Antibody Fv designs against a Frankia regulatory protein

The target was a regulatory protein from Frankia, or possibly one domain of it. The site lay mostly in loops, where several valines and a proline sat beside an asparagine, a lysine and accessible backbone groups. All structures and binding outcomes described here were computed, and none came from an experiment.

Target sequence: MRVIPVNETLLTNVVAVSTATPDVDLDGKPKANRDGLPVHVVQVAVTYNGDASLLKVKVAGEPPKVSVGVPVALVGLTGTQWAMTDRHGISWSAREIRPLPAAPPPAAPPAGKN

Starting design: VH: EVQLQESGPSLVKPSQTLSLTCSVTGDSVINLVLSWIRKFPGNKLEYMGYIFSEKLFKYHPSLKSRISITRDTSKNQYYLQLNSVTTEDTATYYCASNGLAVWGAGTTVTVSS VL: DIVLTQSPATLSVTPGDSVSLSCRASQSIGEYLHWYQQKSHESPRLLIKYADELVSGIPSRFSGSGSGTDFTLSINSVETEDFGMYFCQQAKEDIFTFGGGTKLEIK

Predicted complex (target, then binder):
Amino acid sequence: MRVIPVNETLLTNVVAVSTATPDVDLDGKPKANRDGLPVHVVQVAVTYNGDASLLKVKVAGEPPKVSVGVPVALVGLTGTQWAMTDRHGISWSAREIRPLPAAPPPAAPPAGKN
Amino acid sequence: EVQLQESGPSLVKPSQTLSLTCSVTGDSVINLVLSWIRKFPGNKLEYMGYIFSEKLFKYHPSLKSRISITRDTSKNQYYLQLNSVTTEDTATYYCASNGLAVWGAGTTVTVSS
Amino acid sequence: DIVLTQSPATLSVTPGDSVSLSCRASQSIGEYLHWYQQKSHESPRLLIKYADELVSGIPSRFSGSGSGTDFTLSINSVETEDFGMYFCQQAKEDIFTFGGGTKLEIK
């Protein structure tokens, strides 16, 4: 499986820590996806299992309006494995990076209480 | 809703450390990004930095040698520490969240002998 | 650092007047410009985000325009509650900067 879907609901404290900037090649030329849509990158801080991580998340089409400290939803988050002769990693993409209002209250109460 | 309240001393002597607390209600600090901003006499605002977590934070370059922004999840508080203060650090200090959409009330600190 | 220059420093008006406040950036910041109001003894209040997006709960007499380096905050028919300080802020970079402010005062 080259493109791996991520369960975004397990991520907490999902926050932009950059604006959306054009994804560029080594010559500084803007990249586009397979459909010819422009691609942008947002640095997104996330928490999983108590650990903070910084993801460089690519999104195609209209760049999201986000800046440092703005909570976001990562919609359709995927990891794409890549490998070269002596290196490998994960490239992160989302169908949408959606700005959110102030963080909502804790999740709804569990089913079956009492 | 998230509410922020700054507290700390109103008077600090030069060369001492300024220590401020931002108390949070309506959400947990583990769900927030917190910034510190100060307003000098004469209405000049300065962004001091932010904290996401103990591993991810950023400070204004001019303050980097003197500033620390931390949090305590058990007390649901953030802290600002500014070392070696001078009269130039006299200001009203604010904590803010959500990309500066939510602000505390502010606390005025005077640095004077 | 991105420097924001606000003008005028003071604007004296009568309630009912319409006004425009200017903010100029030292380099292009795209649309990443926010506007705040601060009244005496209050914390700043976000009015406009991303140059032209009115924040929920802010009266529609406030509007913003501009992109790149030149930005304008407009108040259509100033009300007595609108007097105070107005600041612009760039959100393009990781460390934000603010303009020097415009004081809106009663004539």

The prefixes H: and L: mark the antibody's heavy and light chains, and unprefixed residues belong to the target. Numbering is sequential along each chain.

In the starting model, H:Val33 and H:Phe52 lay against Val15, L:Phe96 against Val68, and H:Asn98 against Pro71. H:Gly99 formed a backbone-to-backbone hydrogen bond with Gly69, while L:Glu31 and L:Glu53 made salt bridges to Lys65. Each design was built from the best one so far, the incumbent, and compared with it.

1. L:Asp94→Leu replaced a CDR-L3 residue that only grazed Val17 and Val68. The design scored far below the incumbent. The leucine packed against Val68, and the backbone of L:Ala91 gained a hydrogen bond to Ser67. These apparently favorable contacts did not explain the large drop.

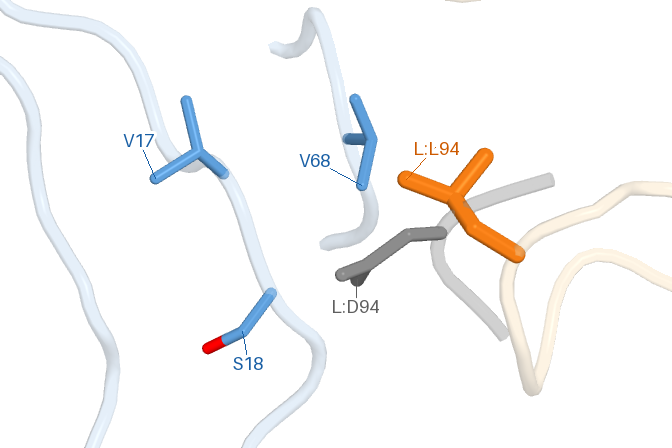
L:Asp94→Leu is shown near Val17, Ser18 and Val68, with the old side chain gray, the new one orange and target residues blue. Each close-up shows one of several predicted models, with close polar atoms joined by dashes; the text follows the consensus of the predictions, so the two can differ.

2. H:Leu32→Asn + L:Tyr50→Glu + L:Asp94→Met altered three loops. The leucine had brushed Asn13, the tyrosine had rested on Lys65 and hydrogen-bonded to its backbone, and the aspartate had skimmed Val17 and Val68. The combination scored below the incumbent. H:Asn32 met Val15, L:Glu50 hydrogen-bonded to Lys65 and Ser67, and L:Met94 lay on Val68. Elsewhere, H:Ile30 lost its bond to Asn13 and H:Tyr50 its packing on Val68. Those losses may have outweighed the gains, but no single substitution could be blamed.

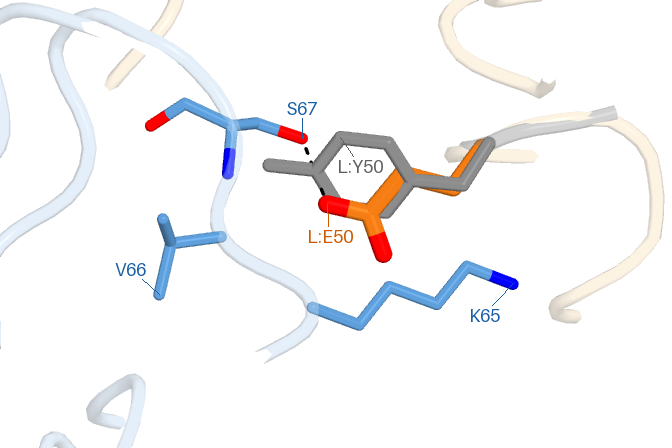
L:Tyr50→Glu is shown with Lys65, Val66 and Ser67, the old binder laid onto the new pose.

3. L:Ala91→Phe enlarged a CDR-L3 residue in faint contact with Thr19 and Ser67. It scored far below the incumbent, and the complex could not be modelled with confidence. A plausible reading was that the space beside these residues was too small for an aromatic ring.

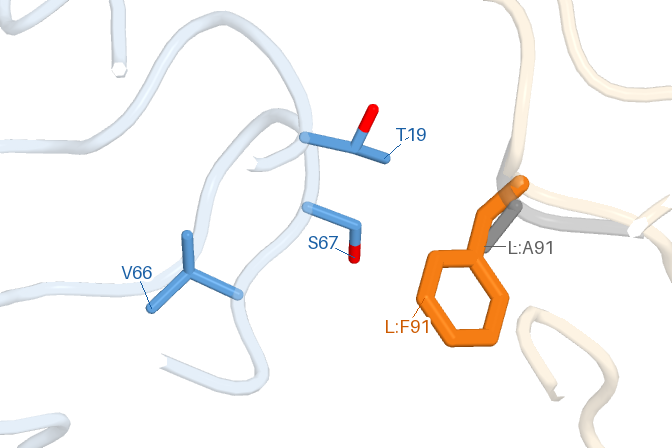
L:Ala91→Phe is shown near Thr19, Val66 and Ser67, the variant laid onto the earlier pose.

4. H:Tyr50→Ile exchanged a CDR-H2 ring that had rested on Val68 for a smaller, branched side chain. This design scored above the incumbent and replaced it. The isoleucine only grazed Val68 and Gly69, but the pose shifted. The H:Leu32 backbone bonded to Asn13, H:Lys58 bonded to the Val17 backbone, and H:Phe52 traded packing on Asn13, Ala45 and Val46 for Val17. Removing bulk probably let the antibody settle differently against the loops.

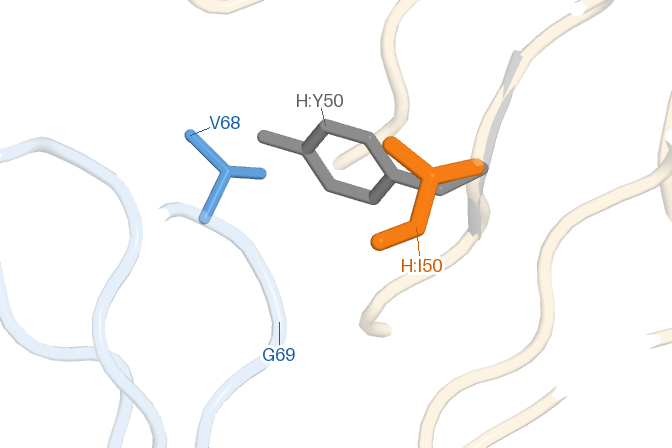
H:Tyr50→Ile is shown beside Val68 and Gly69, the old binder laid onto the new pose.

5. H:Gly99→Tyr added a large side chain to the CDR-H3 residue whose backbone paired with that of Gly69. The result scored below the incumbent. The tyrosine lay against Val70 and Ala102, and contacts with Val66 and Val68 appeared elsewhere, but Gly69 lost both the backbone bond and its packing with H:Val33. Glycine likely allowed a close approach that extra side-chain contact could not replace.

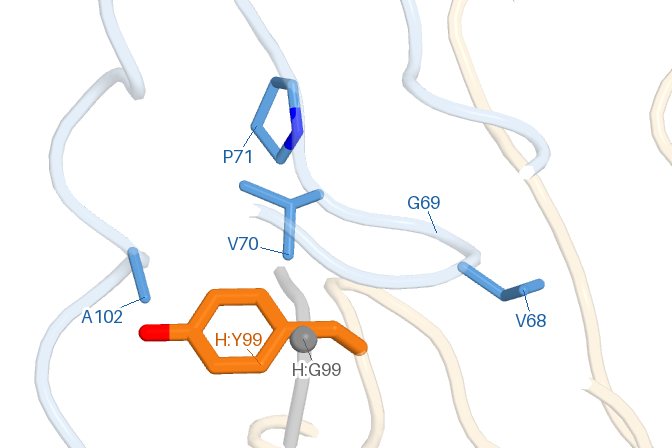
H:Gly99→Tyr is shown with Gly69, Val70, Pro71 and Ala102.

6. H:Phe52→Ile + L:Tyr50→Ile + L:Ala91→Val introduced three branched aliphatic residues. The phenylalanine had covered Val15 and Val17, the tyrosine had lain on Lys65 and bonded to Ser67, and the alanine had brushed Thr19 and Ser67. Together they scored below the incumbent. In a shifted pose, L:Val91 met Ser67 and H:Asn98 reached Ala102, but H:Ile52 kept only Val17, L:Ile50 kept only Lys65, and H:Lys58 lost its bond. Losing the two rings may have mattered, although the effects were not separable.

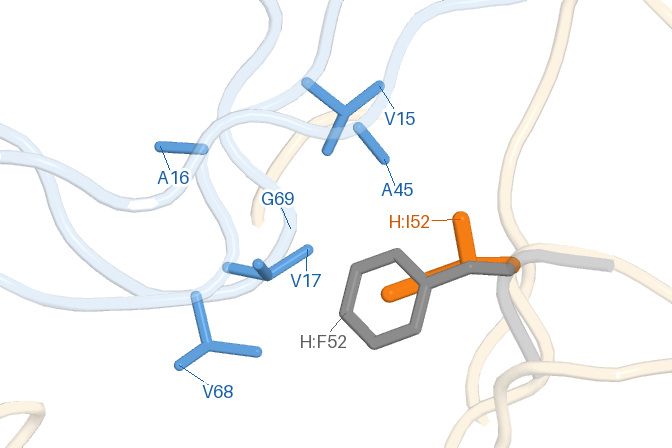
H:Phe52→Ile is shown among Val15, Val17, Ala45 and Val68.

7. H:Ile50→Asn put a polar amide where isoleucine had lightly touched Val68 and Gly69. The design scored below the incumbent. The asparagine stayed marginally in touch with Val68, and the bond from H:Lys58 to Val17 disappeared. Taken with design 4, this suggested a preference for a medium-sized nonpolar side chain next to Val68.

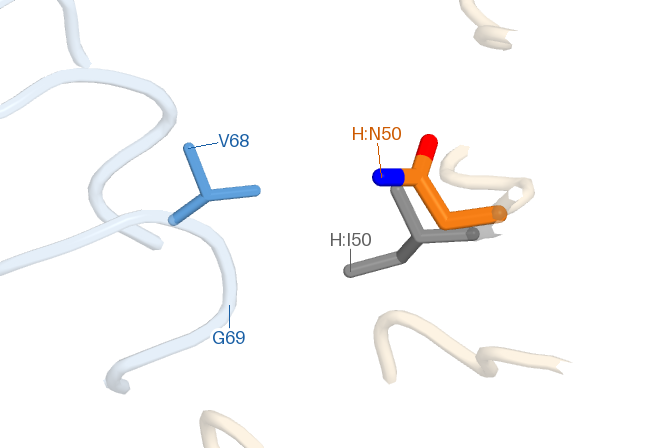
H:Ile50→Asn is shown beside Val68 and Gly69.

8. H:Ile30→Lys + H:Leu32→Asn + L:Glu93→Asp changed two CDR-H1 residues whose backbones bonded to Asn13, and a CDR-L3 residue at the fringe of Val68. Scoring above the incumbent, this design was carried forward with all three substitutions. H:Asn32 retained the backbone bond, while H:Lys30 only brushed Asn13 and L:Asp93 remained peripheral. H:Phe52 gained packing on Val68, and H:Val33 lost it on Gly69. More polar residues may have suited the loop facing Asn13, but this design alone could not assign the credit.

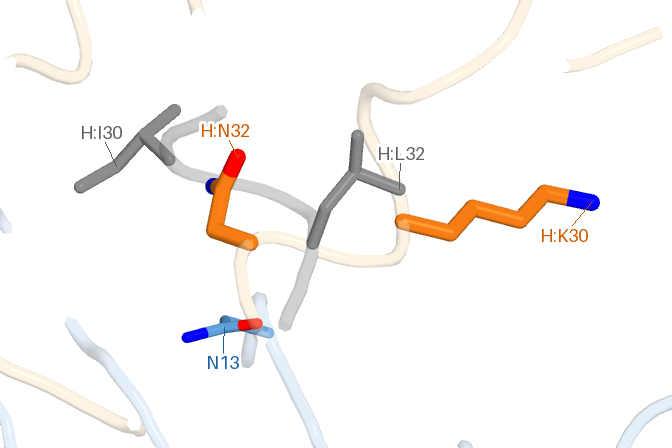
H:Leu32→Asn and H:Ile30→Lys are shown with Asn13.

9. H:Asn32→Leu restored the original residue at a position whose backbone bonded to Asn13. The reversion scored below the incumbent. Leucine made only slight contact with Asn13, and the hydrogen bond passed to the H:Lys30 backbone. This isolated a benefit of H:Asn32 in this background. Because its bond came from the main chain, asparagine may have acted through the shape of the loop.

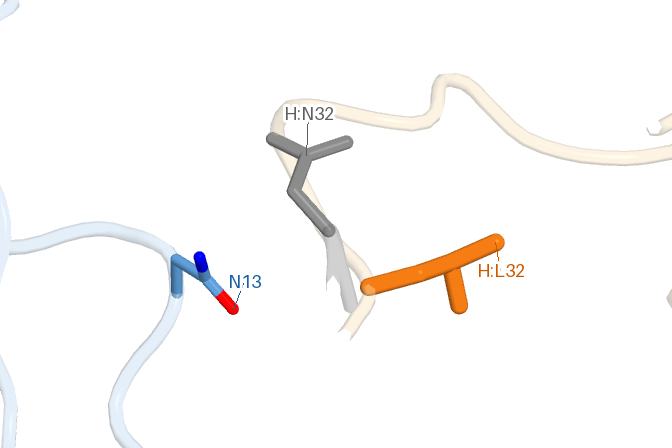
H:Asn32→Leu is shown with Asn13.

10. H:Asn31→Asp placed a negative charge on a CDR-H1 residue that lay against Pro71. It scored about level with the incumbent, which was retained. The aspartate made only glancing contacts with Asn13, Val15 and Pro71, while H:Phe52 picked up Ala45. The small loss and gain may have offset each other.

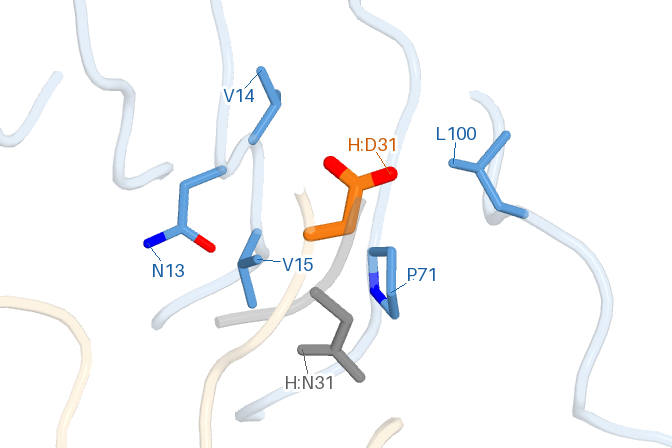
H:Asn31→Asp is shown near Asn13, Val15 and Pro71.

11. H:Asn32→Leu + H:Asn98→Gly + L:Asp93→Gly replaced residues that had, respectively, bonded to Asn13, packed against Pro71 and Ala102, and grazed Val68. The design scored below the incumbent. All three new residues touched the target only lightly. The H:Lys30 backbone took over the Asn13 bond and H:Val33 regained Gly69, but H:Phe52 left Val68 and H:Gly99 lost its bond to Gly69. The leucine had already been unfavorable alone, and a more flexible CDR-H3 may also have contributed.

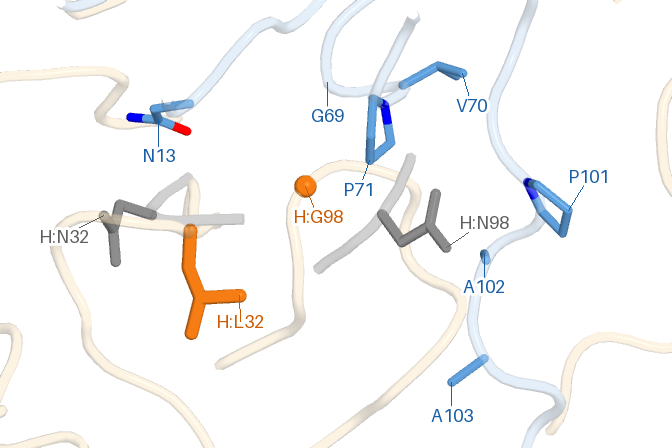
H:Asn98→Gly and H:Asn32→Leu are shown with Asn13, Gly69, Pro71 and Ala102.

12. H:Gly99→Asn + L:Tyr32→Arg + L:Asp94→Trp changed the glycine bonded to Gly69, the tyrosine resting on Thr19, and the aspartate bordering Val17 and Val68. This combination scored far below the incumbent and yielded no reliable model of the complex. The cause could not be localized, though earlier designs replacing H:Gly99 or L:Asp94 had also fared poorly.

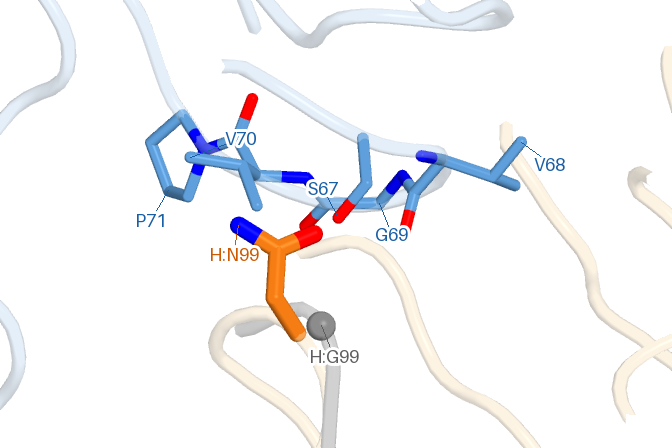
H:Gly99→Asn is shown with the stretch from Ser67 to Pro71, the variant laid onto the earlier pose.

13. L:Tyr32→Gly removed the CDR-L1 ring that lay on Thr19. Without it, the design scored below the incumbent. Glycine made no consistent contact with the target, although L:Tyr50 gained a hydrogen bond to the Ser67 backbone. That bond apparently did not make up for the lost packing.

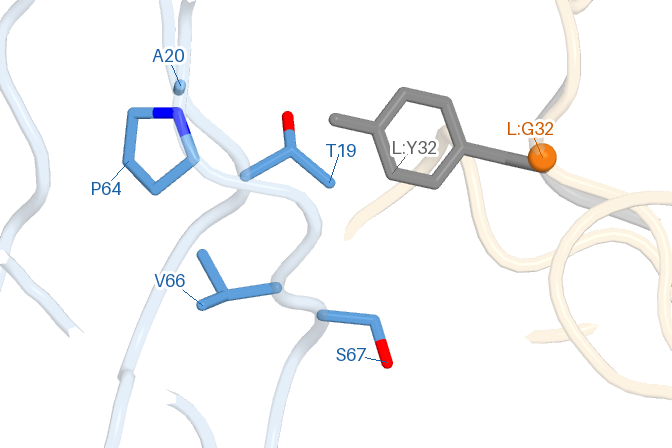
L:Tyr32→Gly is shown near Thr19, Ala20, Val66 and Ser67.

14. H:Val33→Phe enlarged a CDR-H1 side chain that sat against Val15. The substitution scored below the incumbent. The ring spread across Asn13, Val15 and Pro71, but the H:Asn32 backbone lost its bond to Asn13. The added bulk probably displaced the neighboring main chain, at a cost that broader packing did not repay.

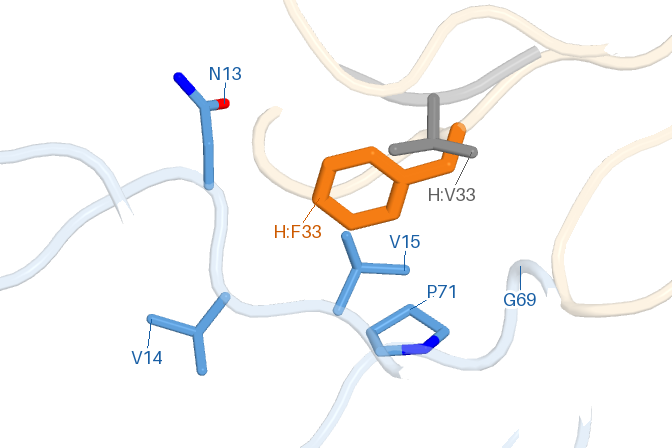
H:Val33→Phe is shown among Asn13, Val15, Gly69 and Pro71.

15. H:Lys58→Phe replaced the CDR-H2 lysine that hydrogen-bonded to the Val17 backbone. The design scored roughly even with the incumbent and was not adopted. Phenylalanine packed against Val17 and Val68, so nonpolar contact with the two valines seemed a fair exchange for the hydrogen bond.

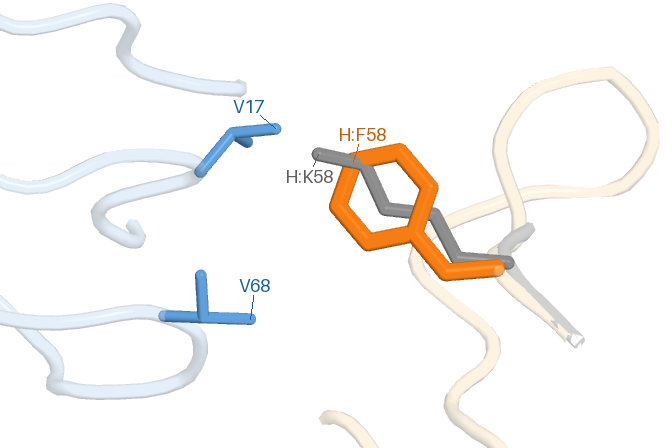
H:Lys58→Phe is shown with Val17 and Val68.

16. L:Tyr50→Glu put an acidic residue in place of the CDR-L2 ring lying on Lys65. It scored below the incumbent. The glutamate still packed against Lys65 but formed no salt bridge. With L:Glu31 and L:Glu53 already paired to that lysine, another carboxylate probably offered less than a flat ring along its aliphatic stem.

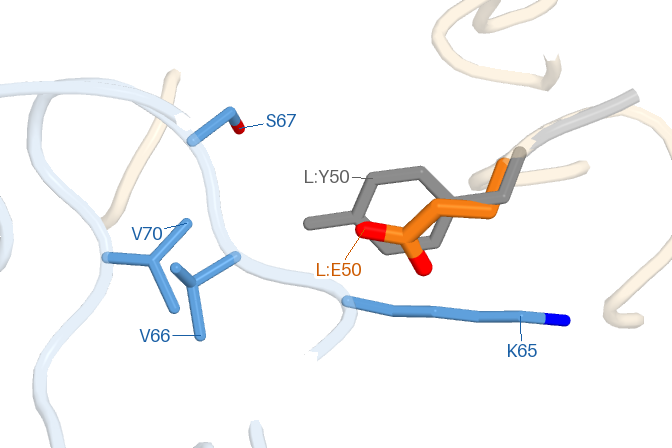
L:Tyr50→Glu is shown with Lys65, Val66, Ser67 and Val70.

The best design overall was design 8, which carried H:Ile30→Lys + H:Leu32→Asn + H:Tyr50→Ile + L:Glu93→Asp. It scored far above the starting design, and its interface was predicted with confidence.

Final design: VH: EVQLQESGPSLVKPSQTLSLTCSVTGDSVKNNVLSWIRKFPGNKLEYMGIIFSEKLFKYHPSLKSRISITRDTSKNQYYLQLNSVTTEDTATYYCASNGLAVWGAGTTVTVSS VL: DIVLTQSPATLSVTPGDSVSLSCRASQSIGEYLHWYQQKSHESPRLLIKYADELVSGIPSRFSGSGSGTDFTLSINSVETEDFGMYFCQQAKDDIFTFGGGTKLEIK

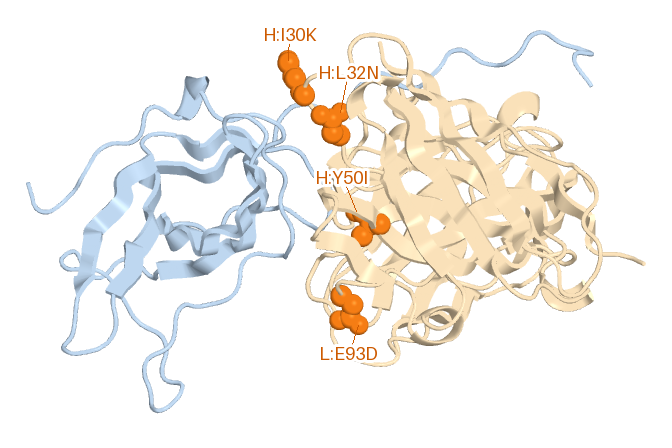
The final complex is shown with the target pale blue, the binder pale orange and side chains that differ from the start as orange spheres.

The predictions favored a binder that combined moderate nonpolar packing on the target's valines with close backbone hydrogen bonds. On the heavy chain, this meant a compact H:Val33 on Val15, an aromatic H:Phe52 across Val15, Val17 and Val68, and a medium-sized aliphatic H:Ile50 beside Val68. The backbones of H:Asn32 and H:Gly99 bonded to Asn13 and Gly69, while H:Asn98 covered Pro71 and Ala102. There was some latitude at H:Asn31, which tolerated aspartate, and at H:Lys58, which tolerated phenylalanine.

On the light chain, the favored arrangement placed the rings of L:Tyr32, L:Tyr50 and L:Phe96 on Thr19, Lys65 and Val68, with acidic L:Glu31 and L:Glu53 paired to Lys65. Those two glutamates and L:Phe96 were never varied, so their importance was inferred from contacts alone.

The predictions disfavored bulky rings in place of H:Val33, H:Gly99 or L:Ala91, hydrophobic replacements for L:Asp94, leucine in place of H:Asn32, and loss of the rings at L:Tyr32 or L:Tyr50. Extra side-chain contact did not improve predicted binding when it cost the backbone bond made by H:Asn32 or H:Gly99.